# Fitting a minibinder to a DUF433 protein

The target was a DUF433 domain-containing protein from the Telluria group of bacteria, and the sequence used may represent a single domain of it.

Target sequence: MIQMAPDILGGMPVFKGTLVPVKRLFDYLLSGKTTARFVNDYPLVSRATAANVLQNDATLFYEDISNALEPMTHV

The starting design was a 91-residue minibinder with four helices.

Starting sequence: DINLKKKKEILEEFVKFLENYIKNGSPENLSDEARSIFTQAIKILEEILGSDDPKILKKLKKRMRDLLKGASVEIMAILGFILNNAIAKLQ

Predicted starting complex, target first:
């Protein structure tokens, strides 16, 4: 789904098989635009790929934030 | 515990990233939903970082969970992207 492109974009993650930065999707979402708008503007990224990145990052966030908070409640 | 100290550093960096998004945000590049969730998350995280009381920390962790239950998958993914960037910066 994504890969690193370190020599091309300074190590910025891109969608696999493209030079489209993953950050660009998140800039769209931060502004309130949709994944439908994003894939229309960047047609090399499939709608399924964009949706999978979102679901994966949302799941990882829940896991990562839970792990980071766990020792803070331990006595 | 070195793992606890690292986790606090991660949360501190995450707060700084969220604060920068709010500070640099405009209606064109930061939606009202994202701004609202980031603001609430910052407040909860700052209270967590400023407390050593386990009863207060348990309540704050619940507040964070409740906030995130109300967040869209898009906002959760954005938060994951930002947290991952904060973790990477500390490596």
């Amino acid at each position: 789904m994504i890969q690193m492109a370190p020599d091309i974009l300074g190590g910025m993650p891109v969608f696999k098989g493209t030079l489209v930065p993953v950050k660009r999707l998140f800039d769209y979402l931060l502004s309130g635009k949709t994944t439908a708008r994003f894939v229309n503007d960047y047609p090399l990224v499939s709608r399924a790929t964009a949706a999978n990145v979102l679901q994966n990052d949302a799941t990882l966030f829940y896991e990562d934030i839970s792990n980071a908070l766990e020792p803070m409640t331990h006595v | 515990d070195i793992n606890l100290k690292k986790k606090k550093e991660i949360l501190e960096e995450f707060v700084k990233f969220l604060e920068n998004y709010i500070k640099n945000g405009s209606p064109e590049n930061l939606s009202d939903e994202a701004r609202s969730i980031f603001t609430q998350a910052i407040k909860i995280l700052e209270e967590i970082l400023g407390s050593d009381d386990p009863k207060i920390l348990k309540k704050l962790k619940k507040r964070m969970r409740d906030l995130l239950k109300g967040a869209s998958v898009e906002i959760m993914a954005i938060l994951g992207f930002i947290l991952n960037n904060a973790i990477a910066k500390l490596q």

The site was largely helical and hydrophobic, taking in target F26, L29 and L30 and a longer stretch from L54 to M72. All structures and outcomes described here came from computation, with nothing measured. Each variant was compared with the current lead, initially the starting design.

## Helix 1 and the target's A68–M72 stretch

The first variant, L4R/K7V, was inferior to the starting design by the score. In binder helix 1, R4 traded leucine's packing against target M72 for hydrogen bonds to the backbone of P71 and H74. V7 lay against target A68 and M72 but could not make lysine's hydrogen bond to the N67 backbone. Binder L11 also lost target A68, and binder K61 gained a salt bridge to target E70. The new polar contacts apparently did not offset the losses.

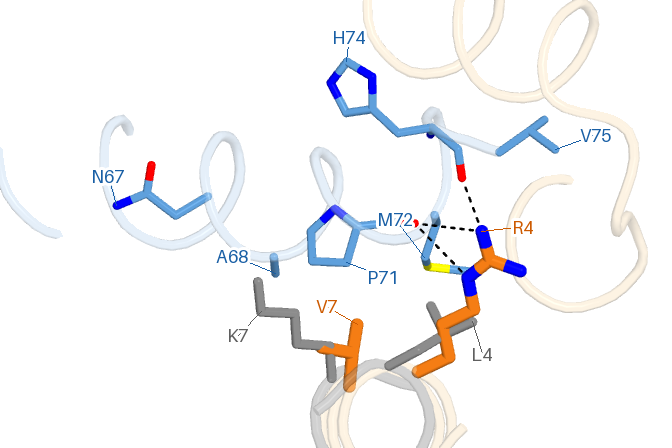
K7V and L4R beside target N67, A68, P71, M72, H74 and V75, with old side chains in gray, new ones in orange and target residues in blue. Here and below, any dashes link polar atoms that lie close in one sampled model; only those that persist from model to model count as bonds in the text.

L11F/E28D/L79I scored as far inferior. No reliable pose emerged, so its contacts could not be read. Binder L11 had rested on target A68 and L69, L79 in helix 4 on target F61, and loop residue E28 had only grazed target S31. Reshaping two packed leucines seems a likelier cause than shortening a peripheral acid.

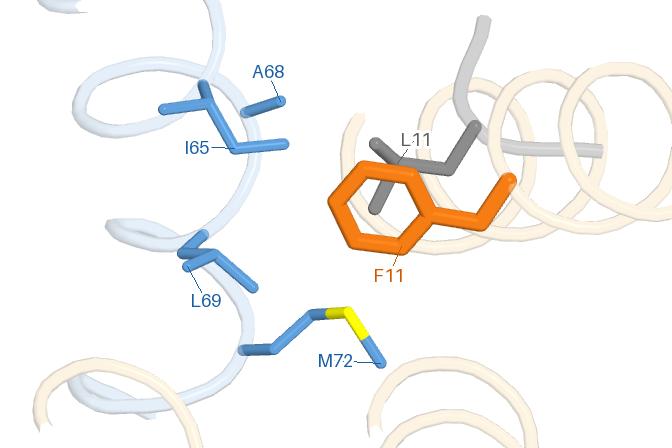
L11F with target I65, A68, L69 and M72.

L4H/L57R/L79I was also far inferior by the score, with no trustworthy pose. Binder L4 had touched target M72, while L57 in helix 3 had no stable partner. The mutation shared with the previous variant was L79I, whose branch near the backbone may have fitted poorly against target F61.

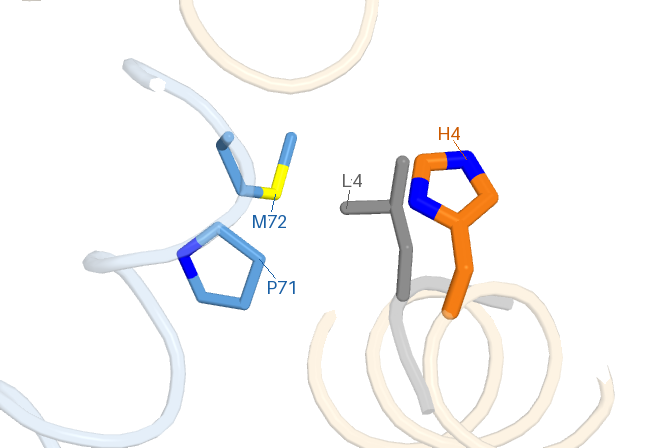
L4H near target P71 and M72, with the variant overlaid on the earlier design's pose.

With K7V/E74P, the result was inferior to the lead. V7 again exchanged the hydrogen bond to target N67 for contact with M72, and in helix 4 proline kept glutamate's contact with target L29. The salt bridge to target E70 reappeared, but binder L11 lost target A68 and binder L83 lost target D64. Thinner packing may explain the decline.

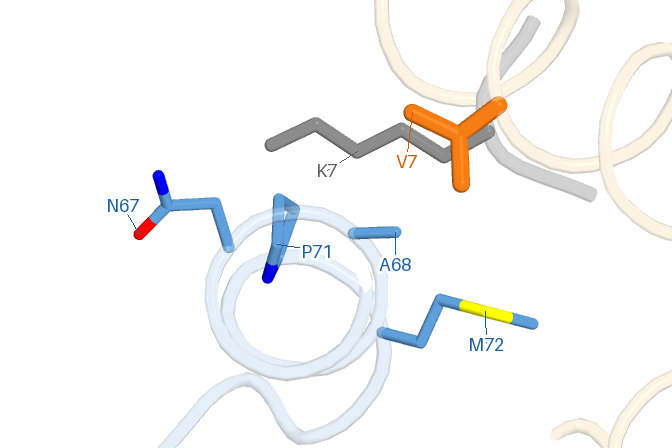
K7V among target N67, A68, P71 and M72.

## Helix 4 and its neighbors around target F26 and F61

K61Q/E74Y/A77F came out far inferior by the score and could not be placed with confidence. Binder K61 in helix 3 had leaned on target L69, while E74 and A77 had met target L29 and L54. Two new aromatic rings may have crowded helix 4, particularly where only an alanine had sat.

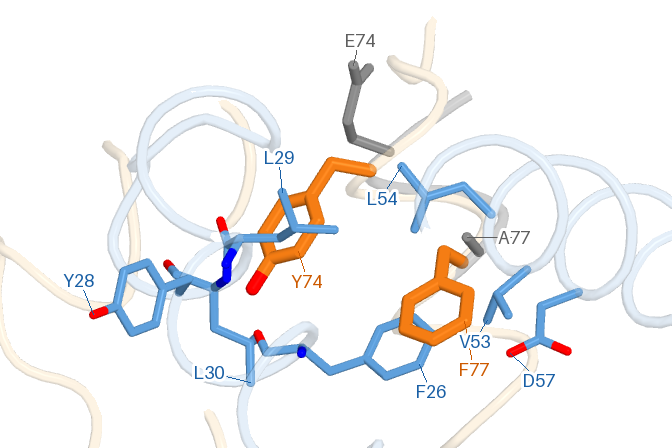
A77F and E74Y, overlaid on the earlier pose, near target F26, Y28, L29, L30, V53, L54 and D57.

The score put A34G/L57I/F81Y far below the lead. In helix 2, glycine gave up alanine's faint touch on target L30. I57 reached target M72 and T73, while Y81 kept target F26 but lost K23. Despite new contacts with target S31 and E70, the backbone hydrogen bond from binder S31 to target L30 vanished, as did binder E74's contact with target L29. That patch seems to have loosened, perhaps helped by glycine's tendency to destabilize helices.

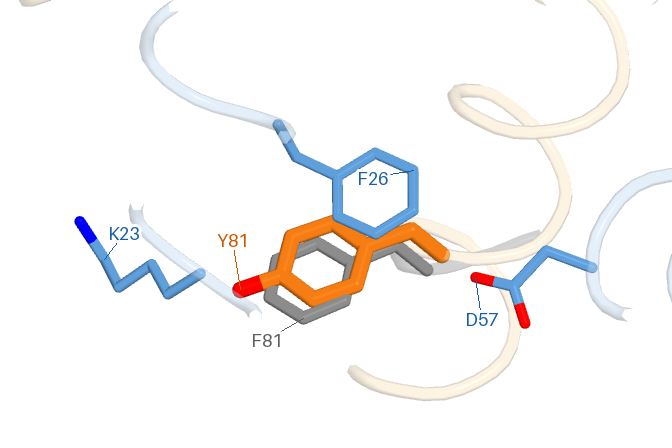
F81Y beside target K23, F26 and D57.

L4Y/A77T/L79F proved far inferior, and its pose was uncertain. The original residues had contacted target M72, L54 and F61, respectively. All three replacements were larger, and the two in helix 4 may have left too little room for the target.

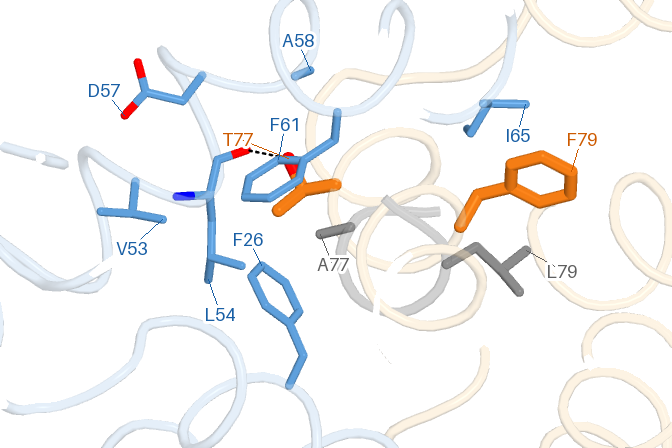
A77T and L79F with target F26, V53, L54, D57, A58, F61 and I65.

For K7Y/F14D/E74I, the score was again far inferior. No dependable pose remained to show what became of binder K7's contacts with target N67 and A68, or E74's with L29. F14 in helix 1 had covered target F61 and I65, and putting a charged aspartate against those oily side chains was plausibly the costliest mutation.

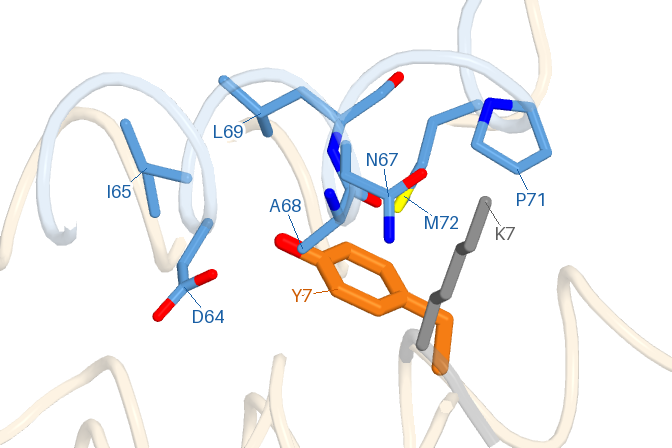
K7Y, overlaid on the earlier pose, near target D64, I65, N67, A68, L69, P71 and M72.

L4R/F81Q/L83F was superior by the score and became the current lead. R4 moved from target M72 to P71. In helix 4, Q81 touched target F26 and L30, while F83 kept leucine's partners, target F61, D64 and I65, plausibly covering them more fully with its ring. Binder Y21 and E74 gained hydrogen bonds to target L30 and T35, and binder A77 shifted from target L54 to F26. Binder S31 and F38 both lost target L30. No single mutation could be credited.

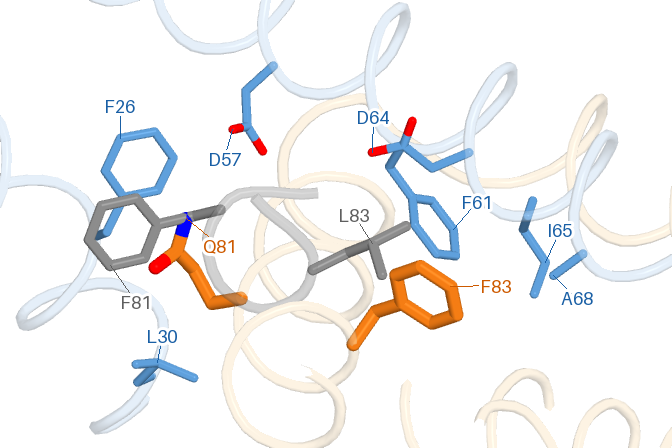
L83F and F81Q with target F26, L30, D57, F61, D64, I65 and A68.

K7M/L79N was far inferior to this new lead, leaving no convincing pose. Methionine could not reproduce binder K7's side-chain hydrogen bonds, which now reached the backbone of target N67 and E70. Asparagine put a polar amide where L79 had met target F61. Isoleucine, phenylalanine and asparagine at position 79 had now all accompanied a lost pose, suggesting a need for leucine's shape, although none was tested alone.

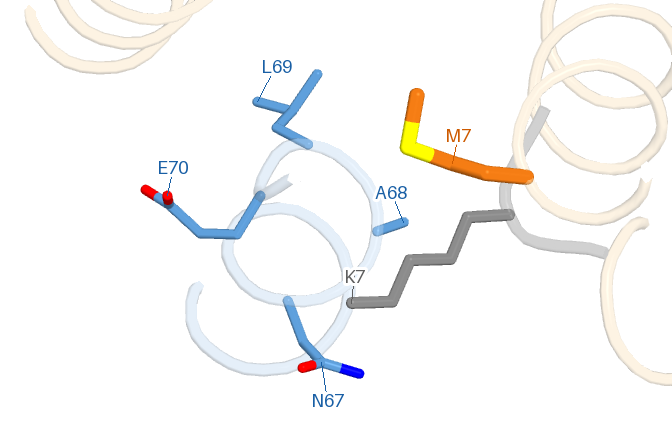
K7M, overlaid on the earlier pose, near target N67, A68, L69 and E70.

## The two flanks, at target L30 and M72

K7V/A34V/I82V scored as superior and took over as the lead. V7 gave up lysine's hydrogen bonds and settled against target A68 and M72. V34 reached target L30, which alanine had not steadily contacted, while V82 in helix 4 lost a marginal touch on that leucine. Binder S31 and F38 regained target L30 and binder P54 met target V75, though L11 and F14 lost some packing. Since K7V had appeared in two inferior variants, better coverage of target L30 or the altered background may have made the difference.

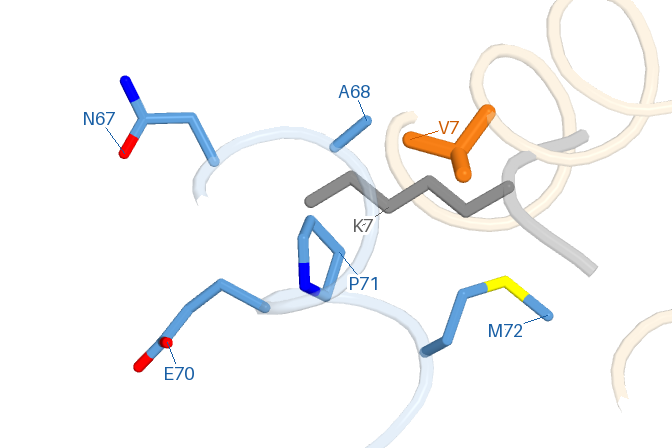
K7V with target N67, A68, E70, P71 and M72.

N3E/N29I was far inferior by the score. Near the start of helix 1, E3 touched target P71, where asparagine had no steady partner. Loop residue I29 went from a glancing contact to packing against target S31 and G32. A hydrogen bond that the lead made between binder Q81 and target D57 disappeared, but the contacts did not readily explain so large a drop.

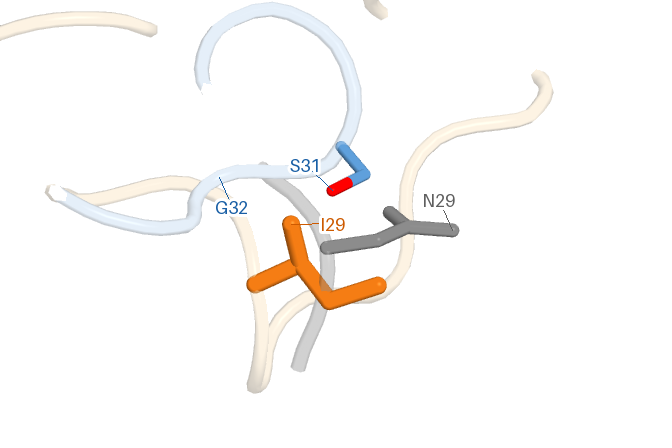
N29I beside target S31 and G32, with the old binder overlaid on the new pose.

L57A/E74P gave a superior score and was carried forward. A57 kept the contacts with target M72 and T73 that leucine made in the lead, and P74 stayed on target L29. Binder L11 and F14 recovered target L69 and I65, and binder P54 gained target T73. The smaller alanine may have let helix 3 sit closer. Proline suits the first turn of a helix, but E74P had also been part of an inferior variant, so its contribution was unclear.

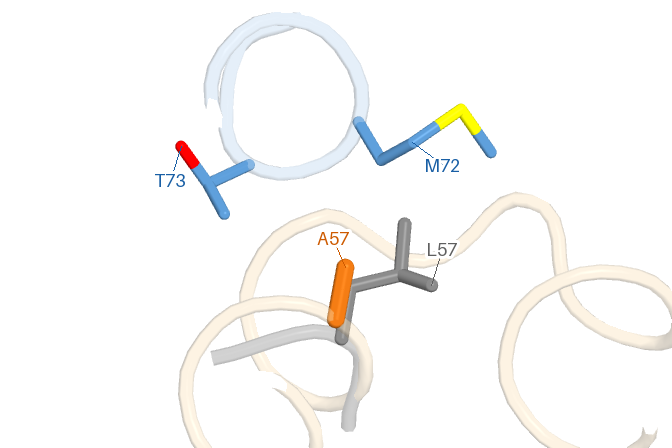
L57A against target M72 and T73.

## The loop and the rim of the site

Y21M/N29I/I37V was about level with the lead by the score and was not kept. M21 in helix 1 preserved tyrosine's packing on target L30, I29 formed a backbone hydrogen bond with target S31, and position 37 in helix 2 remained without a steady partner. Extra contacts from binder S31 and I78 to target S31 and F26 brought no net benefit.

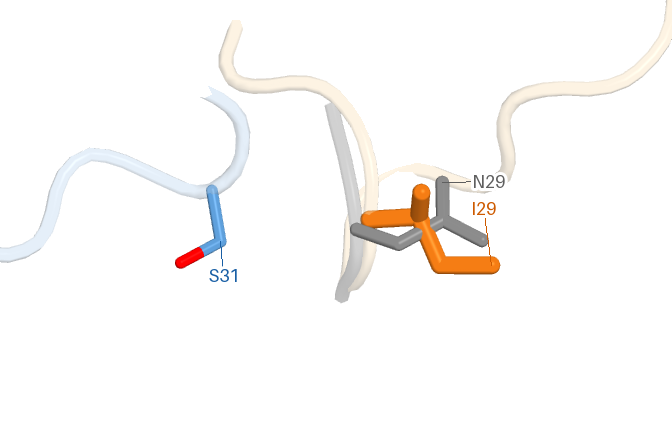
N29I next to target S31.

By the score, N3E/N29I/I48V was far inferior. E3 again met target P71, I29 bonded to the target S31 backbone, and V48 in helix 2 retained target L69 and M72. However, binder L11 lost target L69, and binder S31 and V34 both lost target L30. N29I had been tolerated in the previous variant, so suspicion fell on N3E, shared by both inferior N29I variants, perhaps because it put an acid near target E70.

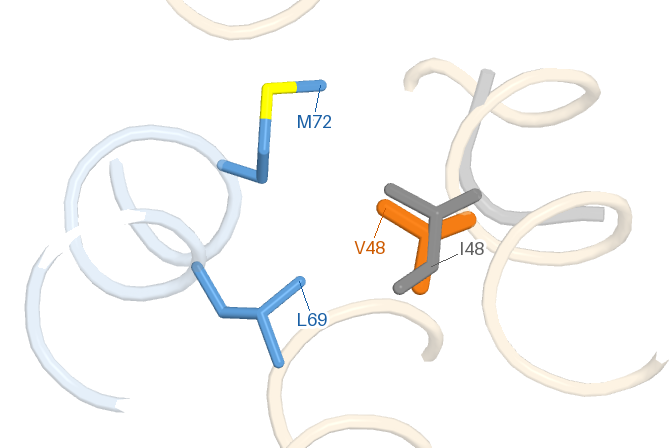
I48V with target L69 and M72.

E28I/K69R ranked as far inferior. In the binder loop, I28 lost glutamate's slight touch on target S31. In helix 3, R69 formed a hydrogen bond to target Y62, which lysine had only brushed. Binder V34 lost target L30, hinting that a new bond at the rim could not make up for weaker hydrophobic packing.

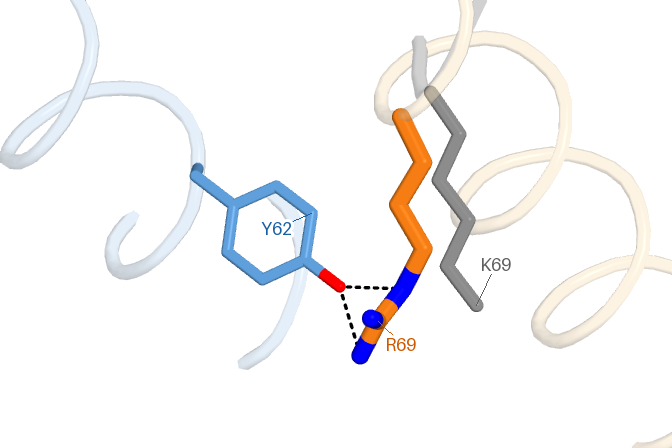
K69R beside target Y62.

## The whole interface

The best design overall was the lead reached with L57A/E74P, carrying L4R/K7V/A34V/L57A/E74P/F81Q/I82V/L83F. It was far superior to the start by the score, and its interface was predicted with confidence.

Final sequence: DINRKKVKEILEEFVKFLENYIKNGSPENLSDEVRSIFTQAIKILEEILGSDDPKIAKKLKKRMRDLLKGASVPIMAILGQVFNNAIAKLQ

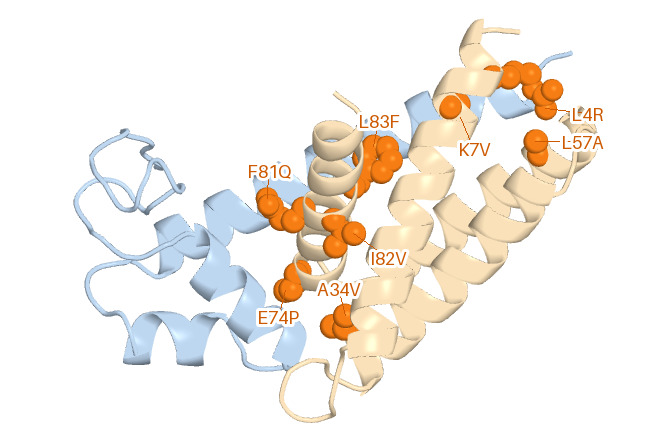
The final complex, with the target in pale blue, the binder in pale orange and side chains that differ from the start as orange spheres.

The predictions favored hydrophobic coverage of three target patches. At the center, target F61, Y62 and I65 were covered by binder F14, L68, M76, L79 and F83, with leucine preferred at 79 and an aromatic ring accepted at 83. On one flank, target F26, L29 and L30 met binder Y21, V34, P74, A77 and I78, a patch that appeared to suit a small residue at 77 and valine at 34. On the other, target A68 to T73 took the aliphatic binder residues V7, L11, I48 and A57.

Polar links supported this packing: binder K61 to target E70, binder Q81 to target D57, and the binder S31 backbone to target L30. With the caveat that mutations always came in groups, the predictions argued against replacing binder L79, enlarging A77, placing an acid at binder position 3 or 14, or accepting new rim contacts at the expense of target L30.